# Editing a nanobody against a Microbacterium DUF3846 protein

The target is a DUF3846 domain-containing protein from Microbacterium.

Target sequence: MVQGIIIPADNTAPLRTSMLDSLEDCQRAVGGWIEAVDIPDLGVTMYVNDEGLIRDLPFNRRATFLWRFHVPQARDARLVGDVAVVGLTDDEGENTELPIELGRRLVEPGVYRVRTREHGGSRWHEEPIDRDDYLETVVWAALLQEMSPALEVRIERVEDESDQP

Starting nanobody binder, numbered sequentially along the chain: QLQLVESGGGLVQAGGSLRLSCTASGVVRRMGWFRQGPGKEREFVASIHLSLNLTYYADSVKGRFTISRDNAKNTLYLQMNSLKSEDTAVYYCAAEELSSNIRGFEPDYWGKGTRVTVSS

Structure prediction before any mutation:
Amino acid sequence: MVQGIIIPADNTAPLRTSMLDSLEDCQRAVGGWIEAVDIPDLGVTMYVNDEGLIRDLPFNRRATFLWRFHVPQARDARLVGDVAVVGLTDDEGENTELPIELGRRLVEPGVYRVRTREHGGSRWHEEPIDRDDYLETVVWAALLQEMSPALEVRIERVEDESDQP
Amino acid sequence: QLQLVESGGGLVQAGGSLRLSCTASGVVRRMGWFRQGPGKEREFVASIHLSLNLTYYADSVKGRFTISRDNAKNTLYLQMNSLKSEDTAVYYCAAEELSSNIRGFEPDYWGKGTRVTVSS
């Protein structure tokens, strides 16, 4: 049994955990036909609805910008409907467990900051607003990166100072 | 049965441009272009997942070719710039209908092809 996370298209709905072992489990969680897309930098695969041409499904802002922030080739992508997230699928095409730290970031509140640096620069600048939601921070970071291509953008989790790596 | 109709092929000088079109008669999941040069096997050129607007390109054409579509006309385009003699081929529009395939592009339907000749 593989535990994954559902990112609802309704931005007011909290993320949910779900057991996602089979293709049918993923189709059920998404509520339709699916495409598998990878985010290697996060070690995950997303199962996304692929019926947007024949169904009027709501835009999934959080999942869309999570993908676009980490995968430059996805800059024009638009995800609709609920999205299922598992660990990066293996060489046999089987689902794997979510990376532990990403799972925590997705479901637990925290404090997140966006930092920017000009390419080739040494000084990071802190954007003025901390956020307590990881995915909302990702959305902001993705929009900033797209508006300001000359900037490197990263997200930092602000934890108890004694827990920092 | 789904039908794919290509157009836009022709003769062009090296360094020139052409735009290919393909109109599909029905709803499809993915569309793309393959080509077959003289004495060669058919090879992938570019594809698009229509609902996700996600594009893929063969390495040999990246930066020179752009795949796009007109949502209103159910028409796929391939803009080919900076053409080279090795781009000479018959270009085939291809489409994948709804299926259980969740990765890659496995065409179910093929057009008759349009010839592109690049002269040096």
């Amino acid at each position: 049994m593989v535990q994954g996370i559902i990112i609802p298209a309704d931005n007011t709905a909290p993320l949910r955990t779900s057991m996602l072992d089979s293709l049918e489990d993923c189709q059920r969680a998404v509520g339709g036909w699916i495409e598998a897309v990878d985010i290697p930098d996060l070690g995950v695969t997303m199962y996304v609805n692929d019926e947007g041409l024949i169904r009027d499904l709501p835009f999934n802002r959080r999942a869309t910008f999570l993908w676009r922030f980490h995968v430059p080739q996805a800059r024009d992508a638009r995800l609709v409907g609920d999205v299922a997230v598992v660990g990066l699928t293996d060489d046999e095409g089987e689902n794997t467990e979510l990376p532990i730290e990403l799972g925590r970031r997705l479901v637990e509140p925290g404090v997140y900051r966006v930092r920017t640096r000009e390419h080739g620069g040494s000084r990071w600048h802190e954007e003025p607003i901390d956020r307590d939601d990881y995915l909302e921070t990702v959305v902001w970071a993705a929009l900033l990166q797209e508006m300001s291509p000359a900037l490197e953008v990263r997200i930092e989790r602000v934890e108890d100072e004694s827990d920092q790596p | 049965q789904l039908q794919l109709v290509e157009s836009g092929g022709g003769l062009v000088q090296a360094g020139g441009s052409l735009r290919l079109s393909c109109t599909a008669s029905g709803v499809v999941r993915r569309m793309g272009w393959f080509r077959q040069g003289p004495g060669k096997e058919r090879e992938f050129v570019a594809s698009i997942h229509l609902s996700l607007n996600l594009t893929y390109y063969a390495d040999s054409v990246k930066g020179r070719f752009t795949i796009s579509r007109d949502n209103a006309k159910n028409t796929l385009y391939l803009q080919m710039n900076s053409l080279k003699s090795e781009d000479t081929a018959v270009y085939y529009c291809a489409a994948e209908e709804l299926s259980s395939n969740i990765r890659g592009f496995e065409p179910d339907y093929w057009g008759k092809g349009t010839r592109v000749t690049v002269s040096s």

Every structure and binding outcome here comes from computation, and none has been measured.

## The binder's loops

Is editing the binder's Val27 to Thr, Arg30 to Lys and Leu52 to Asp likely to harm binding? Yes, the predicted harm is large. In the starting design, Val27 grazes target Ile54, Arg30 forms a salt bridge with target Glu35, and Leu52 rests against target Glu35 and Val48. The variant cannot be placed reliably on the target. Repulsion between Asp52 and target Glu35 is plausible, but this trial cannot separate the edits. The starting design remains the template, the best design so far, which each trial edits and only an improvement replaces.

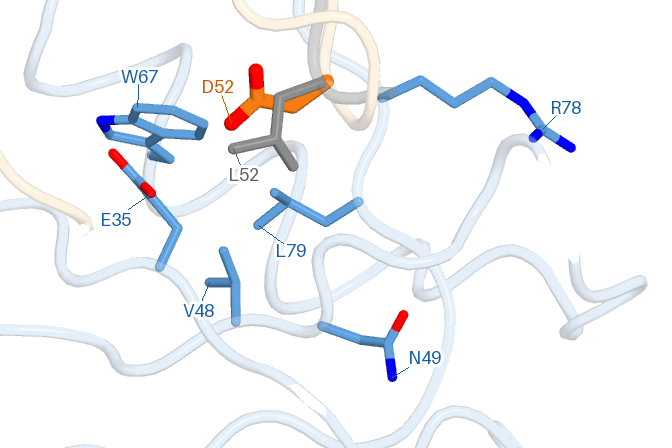
Leu52 to Asp, overlaid on the template's pose near target Glu35 and Val48, with the old side chain gray, the new one orange and target residues blue. The close-ups each come from a single predicted structure, whose polar contacts are dashed; the discussion ignores those that don't recur across predictions.

Is Leu50 to Tyr likely to make the binder stickier? No, likely less sticky. Leu50 only brushes Leu53 in a target loop, yet with tyrosine the binding position becomes uncertain. So slight a contact does not explain the loss.

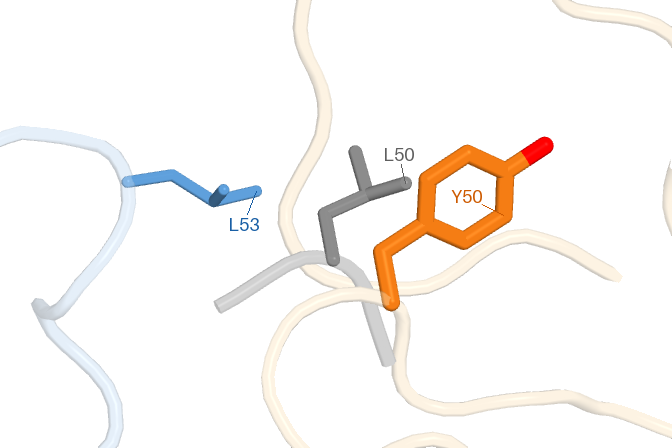
Leu50 to Tyr beside target Leu53.

Would Arg103 to Tyr be a gain or a loss for binding? A large predicted loss. Arg103 lies against Ala36 on a target strand, forms a salt bridge with Asp38 on that strand and hydrogen-bonds to target Thr89. The variant has no dependable bound model, perhaps because neutral tyrosine cannot replace the charge pairing.

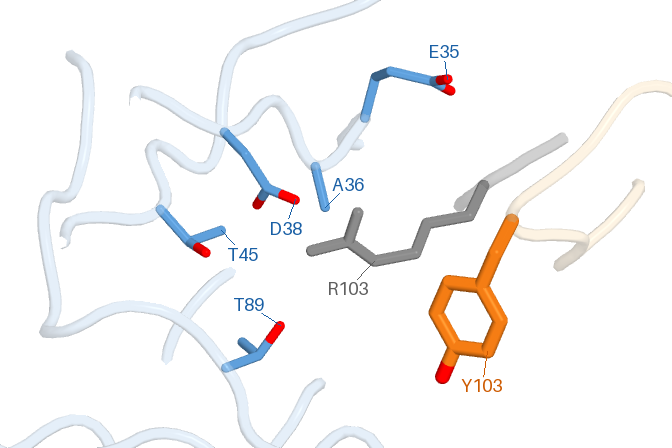
Arg103 to Tyr, overlaid on the template's pose near target Ala36, Asp38 and Thr89.

Is Ser99 to Met likely to be harmful to binding? Yes, likely harmful. Ser99 makes only glancing contact with Trp33 in a target loop. Methionine can pack well against aromatic rings, but no convincing complex emerges here, and the contacts leave the cause open.

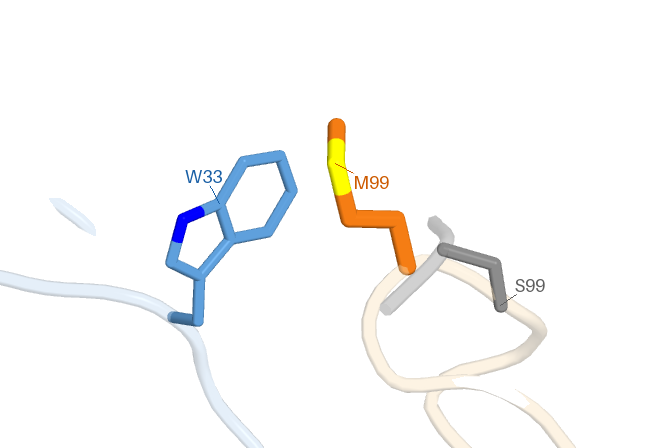
Ser99 to Met beside target Trp33.

Is Arg103 to His likely to make the binder stickier? No, it is predicted to be far less sticky, and its placement is unresolved. Histidine is shorter than arginine and mostly uncharged at neutral pH, so it probably cannot maintain the links to target Asp38 and Thr89.

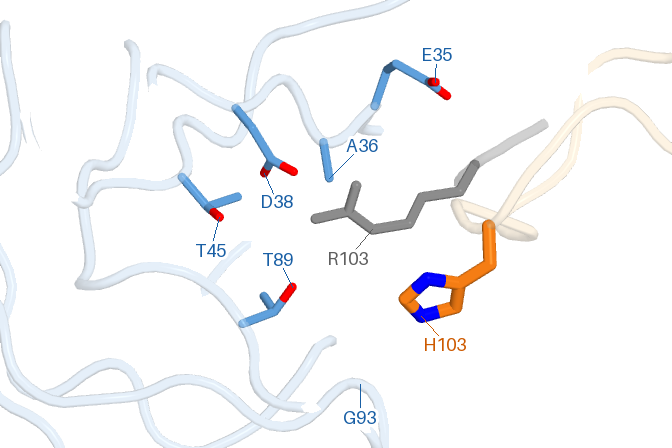
Arg103 to His near target Ala36, Asp38 and Thr89.

Would Ile102 to Ser be a gain or a loss? A large loss in predicted binding. Ile102 nestles among target Leu23, Ile34, Ala36 and Tyr47, and its backbone hydrogen-bonds to that of Ala36. With serine, no trustworthy arrangement appears. A small polar side chain presumably leaves this hydrophobic patch poorly covered.

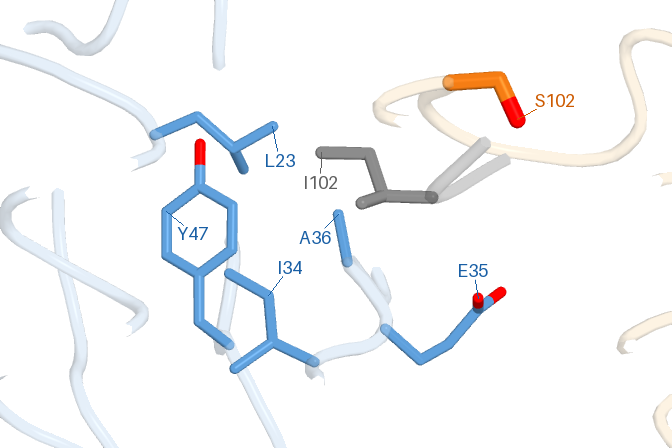
Ile102 to Ser among target Leu23, Ile34, Ala36 and Tyr47.

## Around target Trp67 and the Glu35 strand

Is Leu52 to Arg likely to hurt binding? Yes, likely a great deal. Leu52 touches target Glu35 and Val48, and although arginine could in principle pair with the glutamate, the variant has no clear binding position. Together with the earlier aspartate variant, this suggests that the site suits a nonpolar side chain better than either charge.

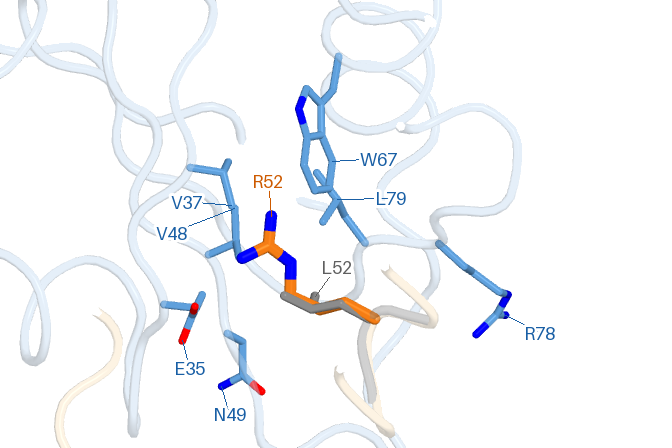
Leu52 to Arg, overlaid on the template's pose near target Glu35, Val48 and Trp67.

Is Leu54 to Val likely to make the binder stickier? Yes, likely stickier. Leu54 leans on target Trp67 alone, whereas valine also meets Gln73 and Ala77 in a target loop. Nearby, binder Leu52 gains contact with target Trp67 and a backbone-to-backbone hydrogen bond with target Arg78. Binder Ser51 trades packing against target Gly52 for a hydrogen bond to its backbone. The shorter side chain may let the whole loop settle closer. This variant becomes the template.

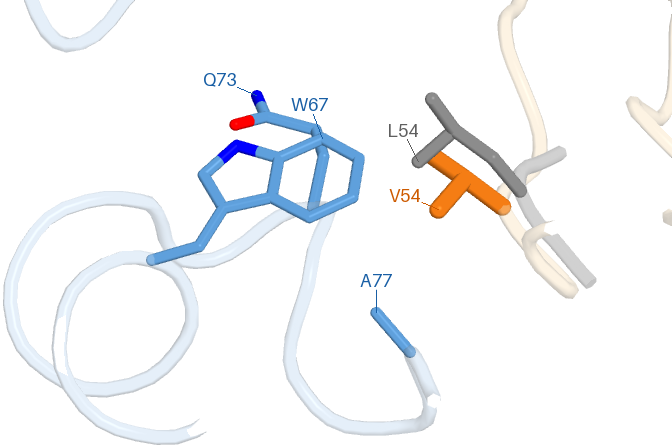
Leu54 to Val beside target Trp67, Gln73 and Ala77.

Would Arg103 to Leu be a gain or a loss for binding? A large computed loss. Leucine gives up the bonds to target Asp38 and Thr89 and lies against target Leu23, Ile34, Glu35 and Ala36, while binder Ile102 loses its hold on the first two. Leucine thus seems to compete with its neighbor for the hydrophobic patch. New contacts elsewhere, including binder Asn101 with target Trp33, do not compensate.

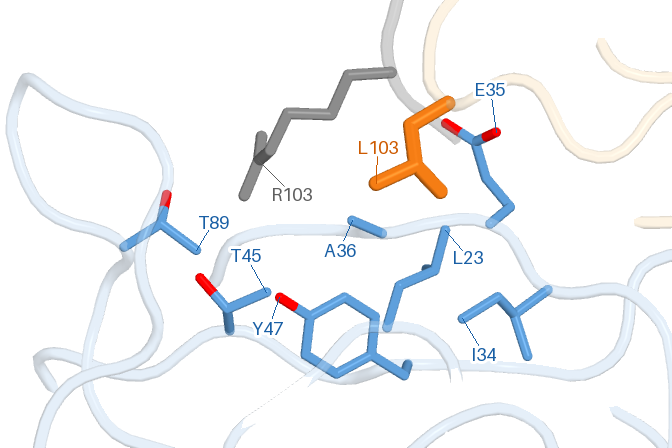
Arg103 to Leu near target Leu23, Ile34, Ala36 and Thr89.

Are Leu52 to Met, Asn53 to Arg and Val54 to Phe together likely to be harmful? Yes, predicted binding is much poorer. In the template, Leu52 and Val54 both contact target Trp67, and Asn53 hydrogen-bonds to the backbone of target Asp76. The variant cannot be positioned with confidence. Longer side chains may crowd this stretch, though no single edit can be blamed.

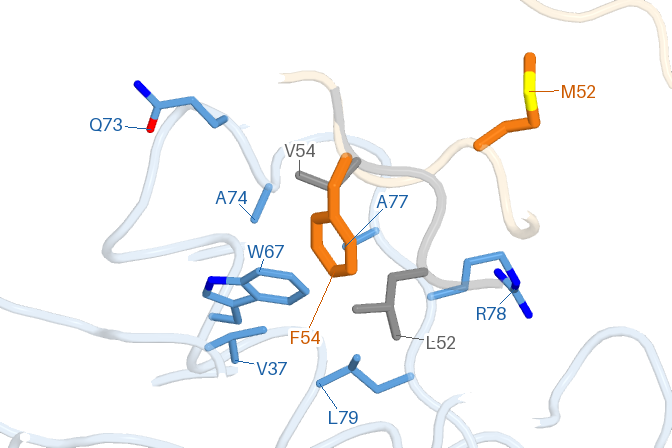
Leu52 to Met and Val54 to Phe, overlaid on the template's pose near target Trp67, Gln73 and Arg78.

Are Arg29 to Lys, Leu52 to Val and Ile102 to Phe likely to make the binder stickier? No, likely far less sticky. Lys29 keeps arginine's salt bridge to target Asp50 but drops the one to Glu35. Val52 retains target Trp67 and the backbone bond to Arg78, but exchanges Glu35 and Val48 for Leu79. Phe102 has the same partners as isoleucine. The lost contacts point toward positions 29 and 52 without isolating either.

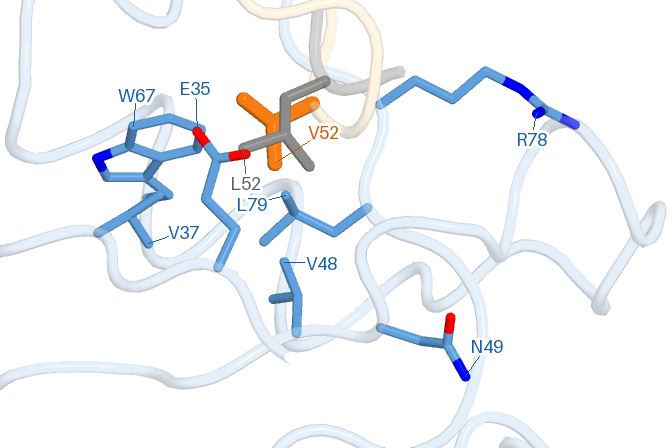
Leu52 to Val among target Glu35, Val48, Trp67 and Leu79.

## Around target Asp50, Trp33 and neighboring surfaces

Would Leu50 to Phe, Ser51 to Tyr and Ser99 to Thr be a gain or a loss? A large loss in modelled binding, with no credible bound arrangement. Leu50 and Ser99 hardly touch the target, but Ser51 sits against target Asp50 and hydrogen-bonds to the backbone of target Gly52. A tyrosine ring may not fit there, although the other edits could contribute.

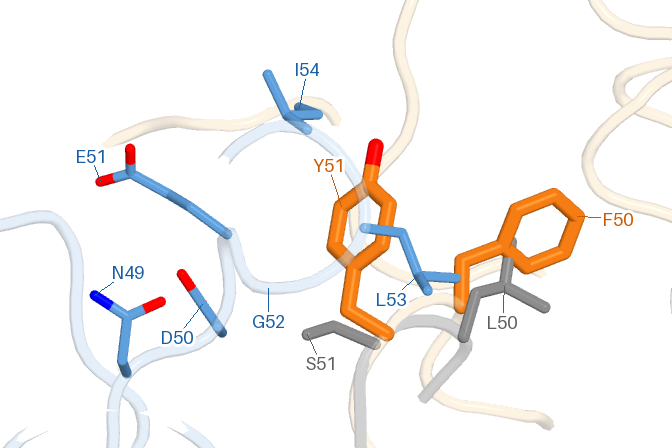
Ser51 to Tyr and Leu50 to Phe near target Asp50, Gly52 and Leu53.

Is His49 to Arg likely to be harmful to binding? No, likely neutral. His49 rests on target Glu35 and Asp50. Arginine adds a salt bridge to Glu35 and a hydrogen bond to the backbone of target Ala36, but leaves Asp50, and binder Ser51 loses its bond to target Gly52. The changes appear to cancel, and the template keeps histidine.

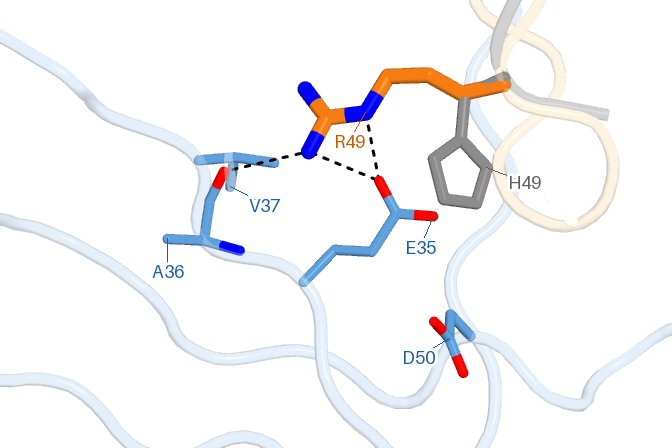
His49 to Arg near target Glu35, Ala36 and Asp50.

Is Ser99 to Gly likely to make the binder stickier? Yes, it is predicted to be stickier. Both residues merely skim target Trp33, so the differences lie elsewhere: binder Leu98 gains contact with target Asp50 and Ile54, while binder Ile102 stops packing against target Ala36. Glycine's flexibility may help the loop reseat itself. Gly99 joins Val54 in the template.

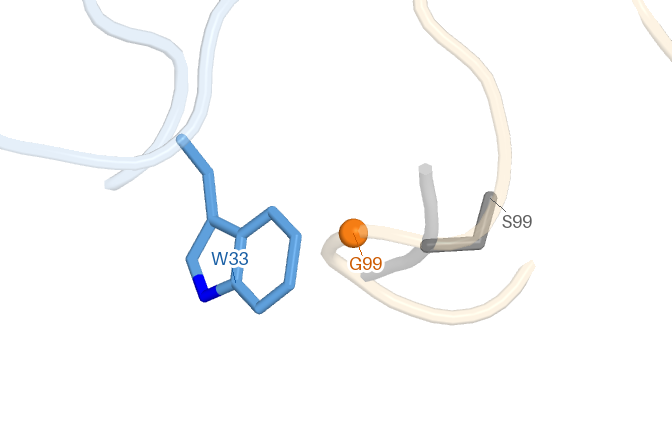
Ser99 to Gly beside target Trp33.

Would Arg29 to Tyr be a gain or a loss for binding? A large predicted loss. Arg29 forms salt bridges with target Glu35 and Asp50, and the tyrosine variant finds no well-defined position. This acidic pair probably needs a positive partner.

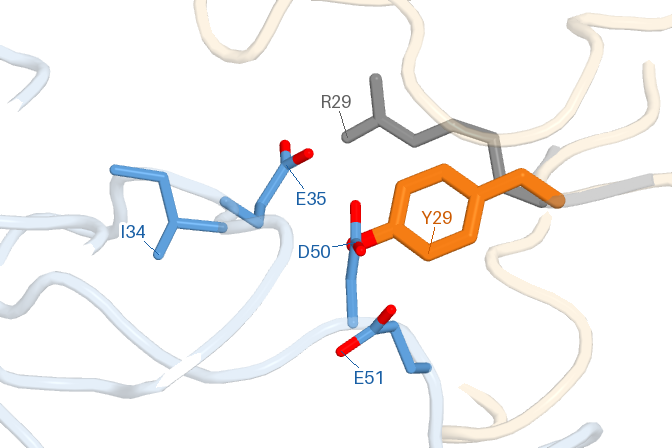
Arg29 to Tyr, overlaid on the template's pose near target Glu35 and Asp50.

## The target's nonpolar and aromatic surfaces

Is Ile102 to Ser likely to harm binding in the current template? Yes, likely harmful here too. Isoleucine's packing against target Leu23 and Ile34 disappears, as does its backbone bond to Ala36, leaving serine faintly touching target Glu35. Serine has the same backbone groups, so the side chain's packing may be what holds that bond in place.

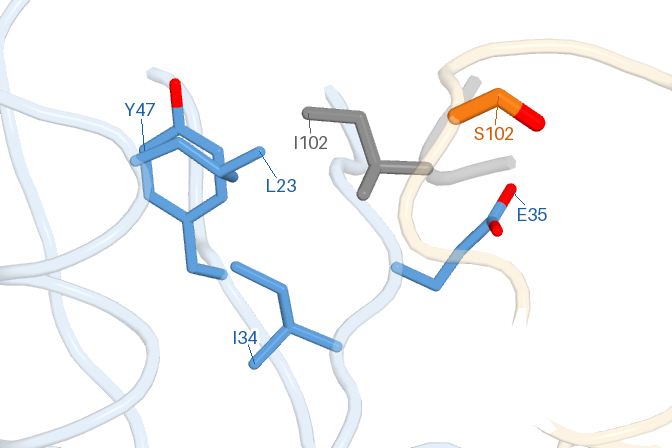
Ile102 to Ser near target Leu23, Ile34 and Glu35.

Is Val54 to Tyr likely to make the binder stickier? No, likely about unchanged. Tyrosine keeps target Trp67 and Gln73 and reaches Ala74 instead of Ala77, while binder Leu98 loses contact with target Trp33, Asp50 and Ile54. A large ring is apparently tolerated, so small size alone cannot explain valine's advantage over leucine. Val54 stays.

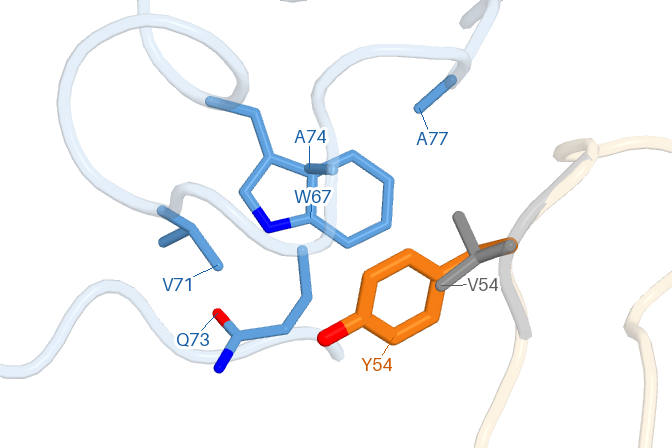
Val54 to Tyr beside target Trp67, Gln73, Ala74 and Ala77.

Would Arg29 to Lys, Gly99 to Arg and Ile102 to Phe be a gain or a loss? A predicted gain in binding. Lys29 preserves the salt bridges to target Glu35 and Asp50. Arg99 lies against target Trp33, which glycine scarcely reaches, and forms a salt bridge with target Glu51. Phe102 keeps isoleucine's contacts and adds packing against target Ala36 and Tyr47. Arginine suits an aromatic ring beside an acid, and phenylalanine suits a broad nonpolar patch, but neither is tested alone. Lys29 and Phe102 also occur in the much poorer Val52 variant, so their company matters. All three edits are carried forward.

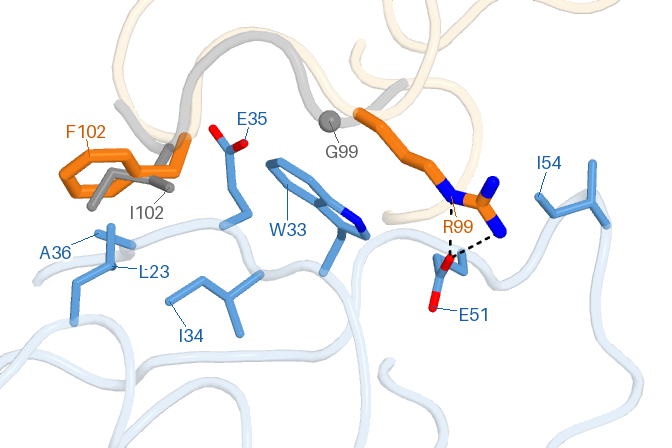
Ile102 to Phe and Gly99 to Arg near target Leu23, Trp33, Ile34 and Glu51.

## The whole interface

The best design overall carries Lys29, Val54, Arg99 and Phe102. It is predicted to bind far better than the start, with moderate confidence in the modelled interface.

Its sequence: QLQLVESGGGLVQAGGSLRLSCTASGVVKRMGWFRQGPGKEREFVASIHLSLNVTYYADSVKGRFTISRDNAKNTLYLQMNSLKSEDTAVYYCAAEELRSNFRGFEPDYWGKGTRVTVSS

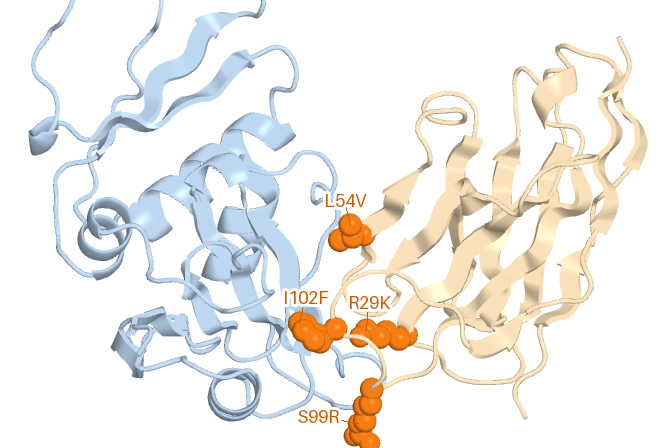
The final complex, with the target pale blue, the binder pale orange and side chains that differ from the start as orange spheres.

The predictions favor positive side chains facing the target's acids. Binder position 29 takes lysine or arginine opposite Glu35 and Asp50, binder Arg30 also pairs with Glu35, and binder Arg103 reaches Asp38 and Thr89. At position 99, glycine does better than serine, and the best combination has arginine against target Trp33 and Glu51.

They also favor well-fitted hydrophobic side chains: isoleucine or phenylalanine at binder position 102 over target Leu23 and Ile34, leucine at 52 against target Val48 and Trp67, and valine or tyrosine at 54 beside Trp67. Hydrogen bonds from binder positions 51, 52, 53 and 102 to the target's backbone accompany this packing.

They disfavor removing the charge at binder positions 29 or 103, adding one at 52, or placing serine at 102, tyrosine at 50 or methionine at 99. Enlarging several residues at once across 50 to 54 also fares poorly. Even a new salt bridge, as at position 49, may bring no predicted benefit when existing contacts are lost along with it.